# Side-chain replacements in a minibinder against a bacterial thioredoxin family protein

The starting design was a helical minibinder of 75 residues, modelled against a bacterial thioredoxin family protein. All structures and outcomes described here were predicted by computation, and none was measured.

Target sequence: MKSVTSIFVLFILFFTACNNGQTPDNSLNWQSNLENAIAQAKEEDKAVLVNFTGSDWCKWCIKLNDEVFSQDEFEKYADENLVLVRLDFPRSVPQTQETKLYNNSLAQQYGVRGFPTILVFNSTGELVAKTGYQQGGADNYVNHIQSFL

Starting binder sequence: DEPEEFKSYLDYLKWDNKQQIKAVFEENGISKKDQKKYLKEFEKIFKEFLSKPPNIKSIMEFQKEYEKLLEEIAQ

In silico complex, binder last:
């Protein structure tokens, strides 16, 4: 019984590894902690992009994600040049008290007034831009972010 | 009332704080009369917060008053 169960678990893990677990949707690593992201960006000589968003209600946030953050051009740029932070303010998605306090504390500290709000920190951890949605698609948005760096 | 979209971060914050207060009312069986009283007190606390400069001191004062209100309701 135990040997069969162990073999079954290893077989499943082996198959996922063989299938390369795949990243079929080109998901970027959106972190939830700004201080850790800044530390990582310093070590890797990258910038930090922070997305203050309302994931399940904010129409302009959803538009920005669809037109830019989910596009190959942005994903390639971000993978090479950015550490990404997402701070969500949902209507219907549960969050812990700790997450709410953290996200609200940062929104207040950085003077967030609306959504989406995008902050850009350079590779030394300095805030260099506070921006939002820009029309023109992913290539234009990459140029927009680069202009602050 | 639950807006379909929030006009600002502060509108979201006020709404989210009210949802938490209402949950505490239900958990503690607060009478309708007392609910109305506590919601008026929250409106006063939030209005005071809006009247001050948006700095760390004002934010910490608001958080302290808000937490004190929740504790008072849960007593």
């Amino acid at each position: 019984m135990k040997s069969v169960t162990s073999i079954f678990v290893l077989f499943i893990l082996f198959f996922t590894a063989c299938n390369n677990g795949q990243t079929p949707d080109n998901s970027l690593n959106w972190q939830s902690n700004l201080e850790n992201a800044i530390a990582q960006a310093k070590e890797e000589d990258k910038a930090v992009l922070v997305n203050f968003t309302g994931s399940d209600w904010c129409k302009w946030c959803i538009k920005l994600n669809d037109e830019v953050f989910s596009q190959d051009e942005f994903e390639k740029y971000a993978d090479e040049n950015l550490v990404l932070v997402r701070l969500d303010f949902p209507r219907s998605v549960p969050q812990t008290q700790e997450t709410k306090l953290y996200n609200n504390s940062l929104a207040q500290q950085y003077g967030v007034r609306g959504f989406p709000t995008i902050l850009v920190f350079n590779s030394t951890g300095e805030l260099v831009a506070k921006t939002g949605y820009q029309q023109g698609g992913a290539d234009n948005y990459v140029n927009h972010i680069q202009s602050f760096l | 009332d639950e807006p379909e979209e929030f006009k600002s971060y502060l509108d979201y914050l006020k709404w989210d704080n009210k949802q938490q207060i209402k949950a505490v009312f239900e958990e503690n069986g607060i009478s309708k009369k007392d609910q109305k009283k506590y919601l008026k007190e929250f409106e006063k606390i939030f209005k005071e917060f809006l009247s001050k400069p948006p700095n760390i001191k004002s934010i910490m004062e608001f958080q302290k008053e808000y937490e004190k209100l929740l504790e008072e309701i849960a007593q």

The binder's N-terminal loop lay against target Trp57, Lys59 and Arg91. From its first helix, Tyr9 reached target Phe89, Arg113 and Phe115, Tyr12 rested on target Trp57, Phe89 and Pro90, and Asp16 paired with target Lys100. Ile59, in its third helix, met target Gln108. Each variant was made by replacing binder residues in the best design so far and was compared with that design.

## 1. Position 56

Changing isoleucine 56 to leucine gave a predicted loss of binding. This third-helix residue had no stable target contact, and the variant could not be placed reliably. The contacts did not explain the loss.

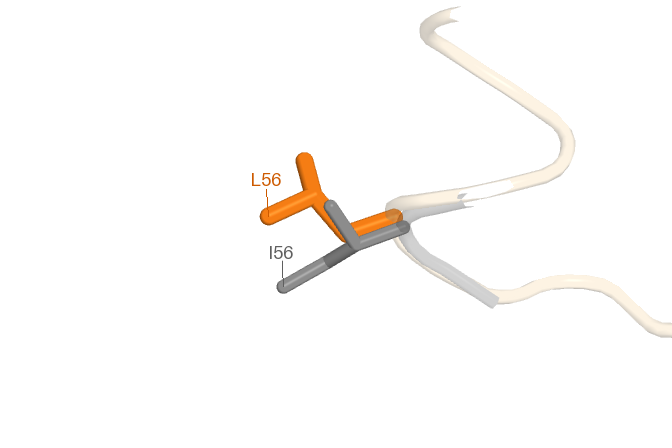
Isoleucine 56 to leucine is shown with no target residue near enough to draw (in close-ups, old side chains are gray, new ones orange and target residues blue). Dashes in these pictures mark polar contacts in a single prediction; some don't hold up in repeat predictions, and the text doesn't count them.

## 2. Position 6

With phenylalanine 6 changed to tyrosine, predicted affinity fell. The loop residue Phe6 had lain against target Trp57, whereas the variant had no dependable pose. The added hydroxyl may have been poorly accommodated at this aromatic contact.

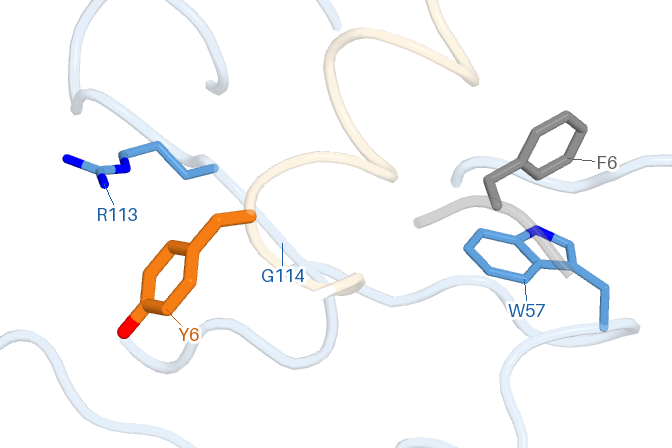
Phenylalanine 6 to tyrosine is shown near target Trp57, Arg113 and Gly114.

## 3. Positions 6 and 8

In the variant combining phenylalanine 6 to tyrosine with serine 8 to glutamate, the modelled hold was much weaker. Ser8 had only grazed target Arg113, and no reliable pose emerged. Since Tyr6 alone had cost less, glutamate probably added to the damage, despite the positive charge nearby.

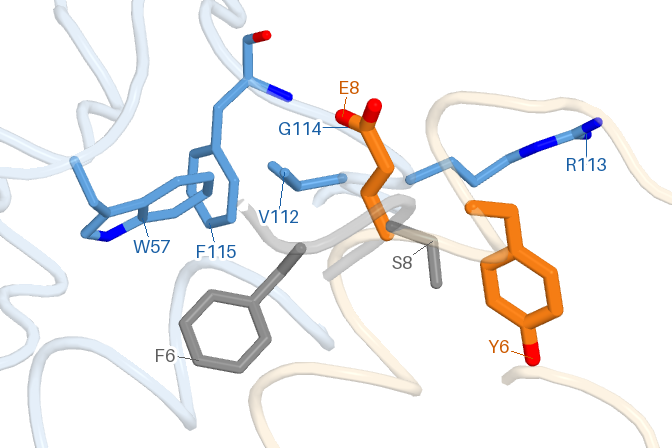
Phenylalanine 6 to tyrosine and serine 8 to glutamate are shown with target Trp57, Arg113 and Phe115.

## 4. Positions 9 and 12

Tyrosine 9 to leucine, with tyrosine 12 to isoleucine, was predicted to bind far more loosely. Besides their ring contacts, Tyr9 had hydrogen-bonded to target Asn104 and Gln108, and Tyr12 to the backbone of target Pro90. Aliphatic side chains offer neither ring nor hydroxyl, which may explain why the pose became uncertain, though the two effects could not be separated.

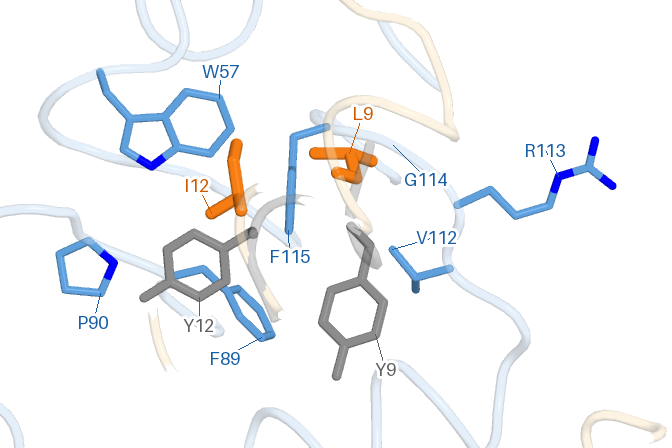
Tyrosine 9 to leucine and tyrosine 12 to isoleucine are shown with target Trp57, Phe89, Pro90 and Phe115.

## 5. Positions 2 and 65

For glutamate 2 to aspartate with glutamate 65 to alanine, computed binding went up. Glu2 had brushed target Arg91, but neither new residue held a contact, so the interface offered no clear explanation. Alanine may have favoured the third helix. Both replacements were carried forward.

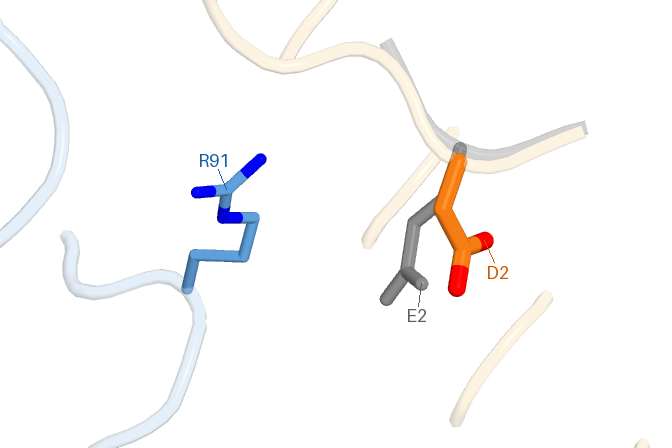
Glutamate 2 to aspartate is shown beside target Arg91.

## 6. Positions 8 and 13

Serine 8 to lysine, with leucine 13 to valine, was predicted to be highly detrimental. The original residues had lightly touched target Arg113 and Asn104, respectively, and the variant's placement was uncertain. Lysine may have been too large for position 8, or valine may have weakened the first helix.

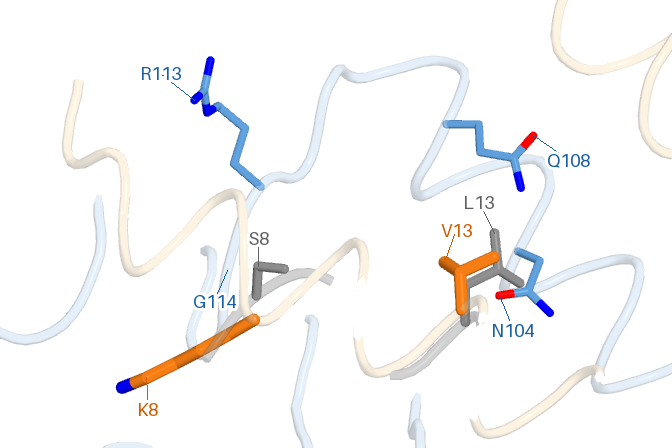
Serine 8 to lysine and leucine 13 to valine are shown with target Asn104, Gln108 and Arg113.

## 7. Position 6

Changing phenylalanine 6 to leucine brought a large predicted loss and left no trustworthy pose. Leucine is hydrophobic but lacks the flat ring that had met target Trp57. Together with the tyrosine result, this suggested a preference for an unsubstituted aromatic ring.

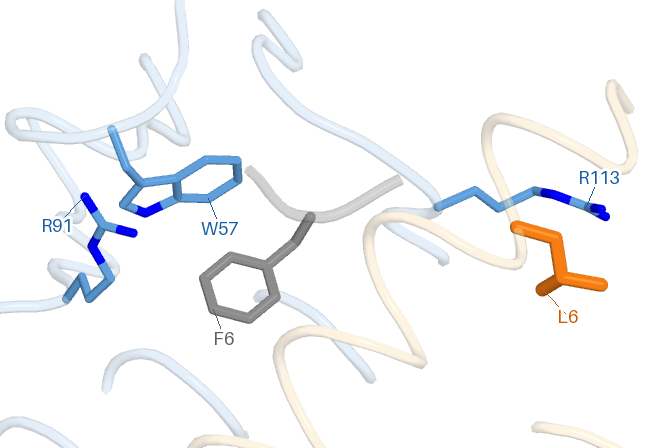
Phenylalanine 6 to leucine is shown with target Trp57, Arg91 and Arg113.

## 8. Positions 3 and 12

After proline 3 to tryptophan and tyrosine 12 to asparagine, predicted affinity dropped sharply. Pro3 had made a backbone hydrogen bond to target Arg91, and Tyr12 had covered target Trp57, Phe89 and Pro90. The variant could not be positioned with confidence, perhaps because the loop lost rigidity or because asparagine was too small and polar for that patch.

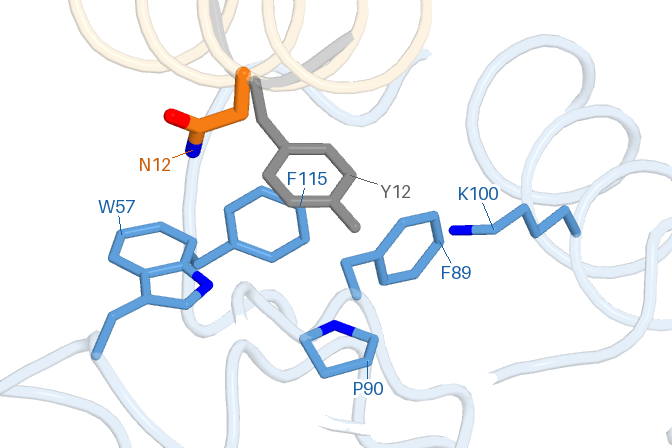
Tyrosine 12 to asparagine is shown with target Trp57, Phe89 and Pro90.

## 9. Positions 4 and 7

With glutamate 4 to aspartate and lysine 7 to glutamate, the modelled hold was weaker. Residue 4 still skimmed target Trp57 and Arg91, and residue 7 still had no lasting contact. These unchanged contacts left the result unexplained.

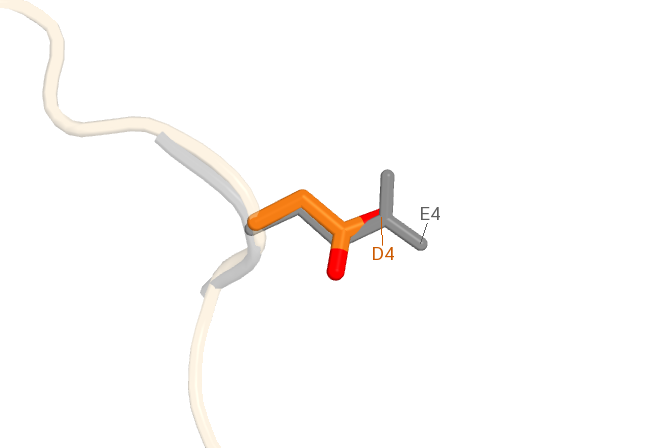
Glutamate 4 to aspartate is shown with no target residue close enough to draw.

## 10. Positions 9 and 49

Tyrosine 9 to glycine, with phenylalanine 49 to leucine, was expected to bind much more loosely. Glycine kept only faint contacts in the tyrosine's site and lost the hydrogen bonds to target Asn104 and Arg113, while residue 49 lost its marginal contact with target Gln108. The binder shifted, bringing its Leu10 and Pro54 onto Gln108. The emptied site was a plausible cause, although it was not tested alone.

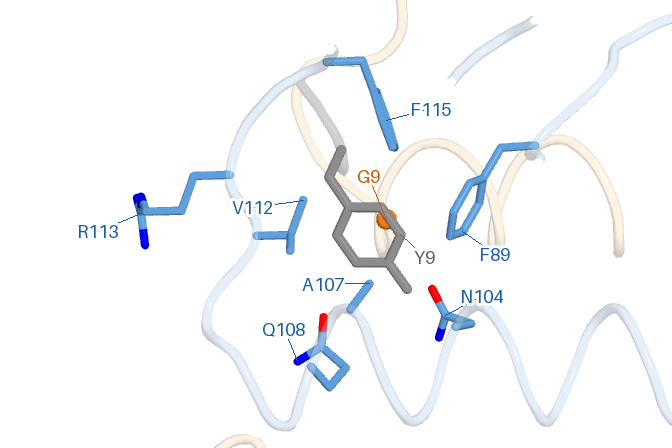
Tyrosine 9 to glycine is shown with target Phe89, Asn104, Arg113 and Phe115.

## 11. Position 59

For isoleucine 59 to phenylalanine, computed binding rose greatly. Isoleucine had reached only target Gln108, whereas the ring spread across Leu101, Asn104, Ser105 and Gln108, and binder Ile56 now met target Ser105. The broader side chain probably buried more of this helical face, since even polar residues offer carbon atoms for packing. The replacement was carried forward.

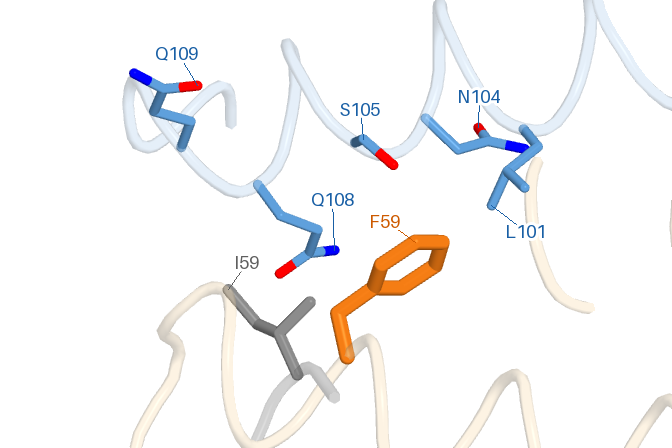
Isoleucine 59 to phenylalanine is shown against target Leu101, Asn104, Ser105 and Gln108.

## 12. Positions 11 and 59

Aspartate 11 to glutamate, with phenylalanine 59 to isoleucine, was predicted to be strongly detrimental. Residue 11 stayed out of the interface. Residue 59 retreated to target Gln108 alone, and binder Ile56 and Gln63 lost target Ser105 and Leu101, respectively. This mirrored the preceding variant and pointed to loss of the ring.

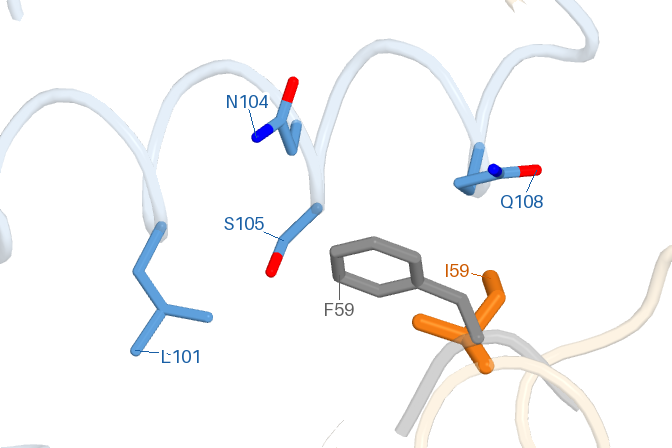
Phenylalanine 59 to isoleucine is shown with target Leu101, Asn104, Ser105 and Gln108.

## 13. Position 19

Changing glutamine 19 to lysine had a roughly neutral predicted effect. Lysine reached from the first helix to hydrogen-bond with the backbone of target Arg91, where glutamine had made no stable contact. Such a bond may do little more than replace one to water, and the replacement was not kept.

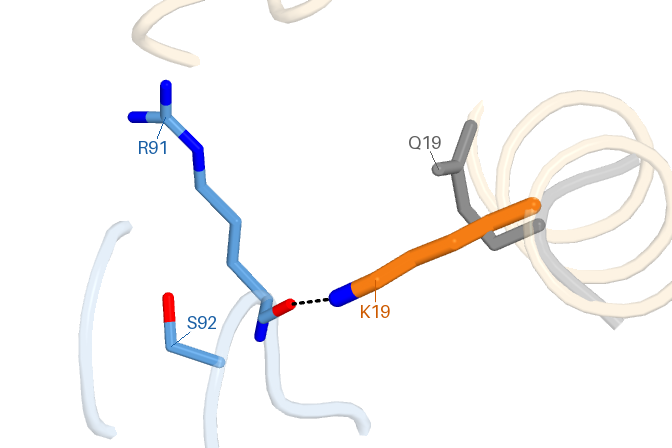
Glutamine 19 to lysine is shown near target Arg91 and Ser92.

## 14. Positions 9 and 54

With tyrosine 9 to phenylalanine and proline 54 to aspartate, predicted affinity declined. Phe9 retained most of the packing and the backbone bond to target Arg113, but lost the hydrogen bond to target Asn104. Asp54 gained a salt bridge with Arg113, which apparently did not make up for the missing hydroxyl, the loss of proline's loop rigidity, or both.

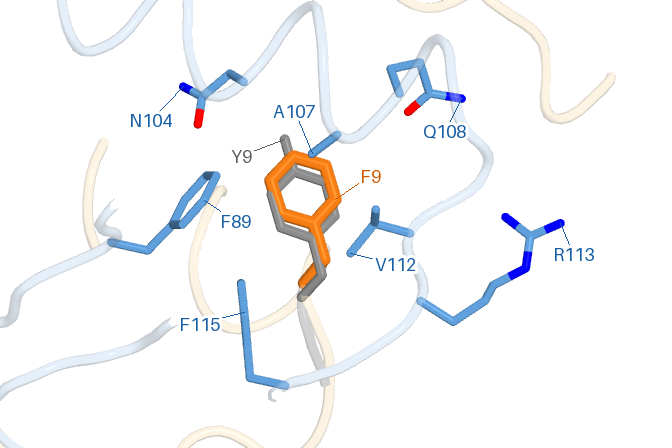
Tyrosine 9 to phenylalanine is shown with target Phe89, Asn104, Arg113 and Phe115.

## 15. Positions 4 and 12

In the variant pairing glutamate 4 to glutamine with tyrosine 12 to isoleucine, the modelled hold was far weaker, and no reliable pose remained. Glu4 had been peripheral, so removing Tyr12 from target Trp57, Phe89 and Pro90 was the likelier cause.

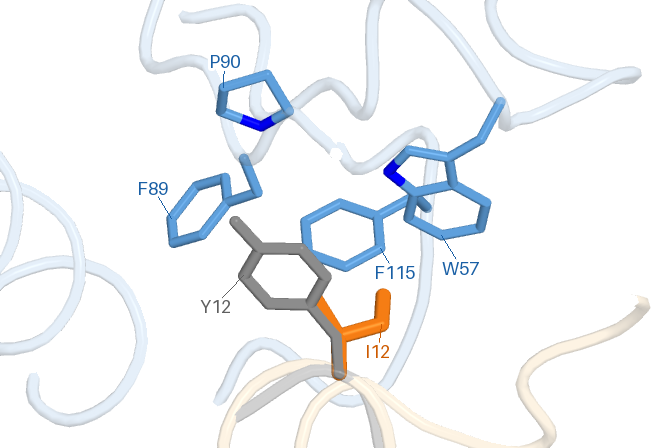
Tyrosine 12 to isoleucine is shown with target Trp57, Phe89 and Pro90.

## 16. Position 4

Glutamate 4 to leucine was predicted to bind about as well as the best design so far. Both side chains only grazed target Trp57 and Arg91, although binder Asp2 now formed a salt bridge with Arg91. The charge at position 4 appeared dispensable, and leucine was not adopted.

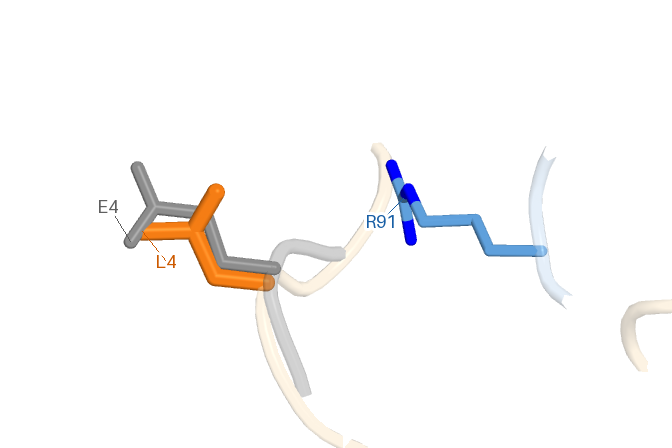
Glutamate 4 to leucine is shown beside target Arg91.

## 17. Positions 4 and 16

For glutamate 4 to lysine with aspartate 16 to lysine, computed binding fell steeply. The salt bridge from Asp16 to target Lys100 disappeared, and the binder took a different pose, with Lys4 making a backbone hydrogen bond to target Gln97 and Lys16 just reaching target Glu98. Repulsion from Lys100, or from Arg91 near position 4, may have displaced it.

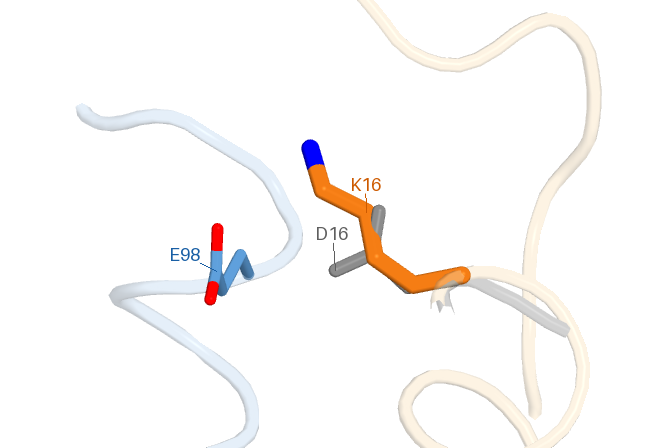
Aspartate 16 to lysine is shown near target Glu98.

## 18. Position 5

Glutamate 5 to isoleucine was predicted to be about neutral. Glu5 had lain against target Trp57 and Lys59 and hydrogen-bonded to the latter's backbone. Isoleucine rested on target Arg91 instead, and binder Pro3 lost its bond to that residue. The new packing may have offset these losses, and the replacement was not retained.

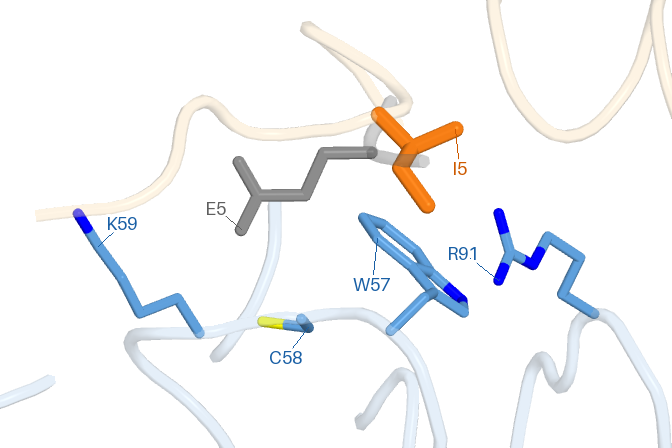
Glutamate 5 to isoleucine is shown with target Trp57, Lys59 and Arg91.

## The final design and what the target favours

The best design overall carried glutamate 2 to aspartate, isoleucine 59 to phenylalanine and glutamate 65 to alanine, and was predicted to bind far better than the start, with a confidently modelled interface.

Final binder sequence: DDPEEFKSYLDYLKWDNKQQIKAVFEENGISKKDQKKYLKEFEKIFKEFLSKPPNIKSFMEFQKAYEKLLEEIAQ

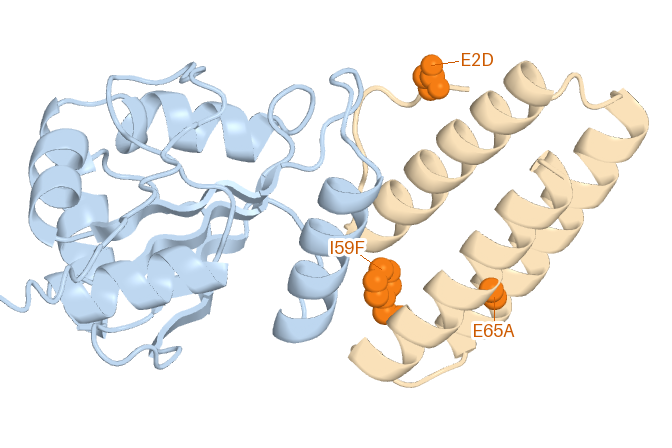
The final complex is shown with the target in pale blue, the binder in pale orange and the side chains that differ from the start as orange spheres.

The predictions favoured a binder built around aromatic side chains. The clearest cases, each tested singly, were phenylalanine at position 6 against target Trp57 and phenylalanine at position 59 across the target helix from Leu101 to Gln108. They also favoured Tyr9, which lay against target Phe89 and Phe115 and hydrogen-bonded to Asn104, and Tyr12, on target Trp57, Phe89 and Pro90. An acidic residue at position 16 appeared to suit target Lys100. These last three positions were changed only alongside others, so their roles were less certain.

The predictions argued against aliphatic or small residues at the aromatic positions, a hydroxyl at position 6, long charged residues at position 8, and lysines facing the target's basic residues. Binder positions 4, 5 and 19 each tolerated a replacement, but new polar contacts at the rim brought no predicted gain. The largest modelled improvement came from covering more of the target's helix with an aromatic ring.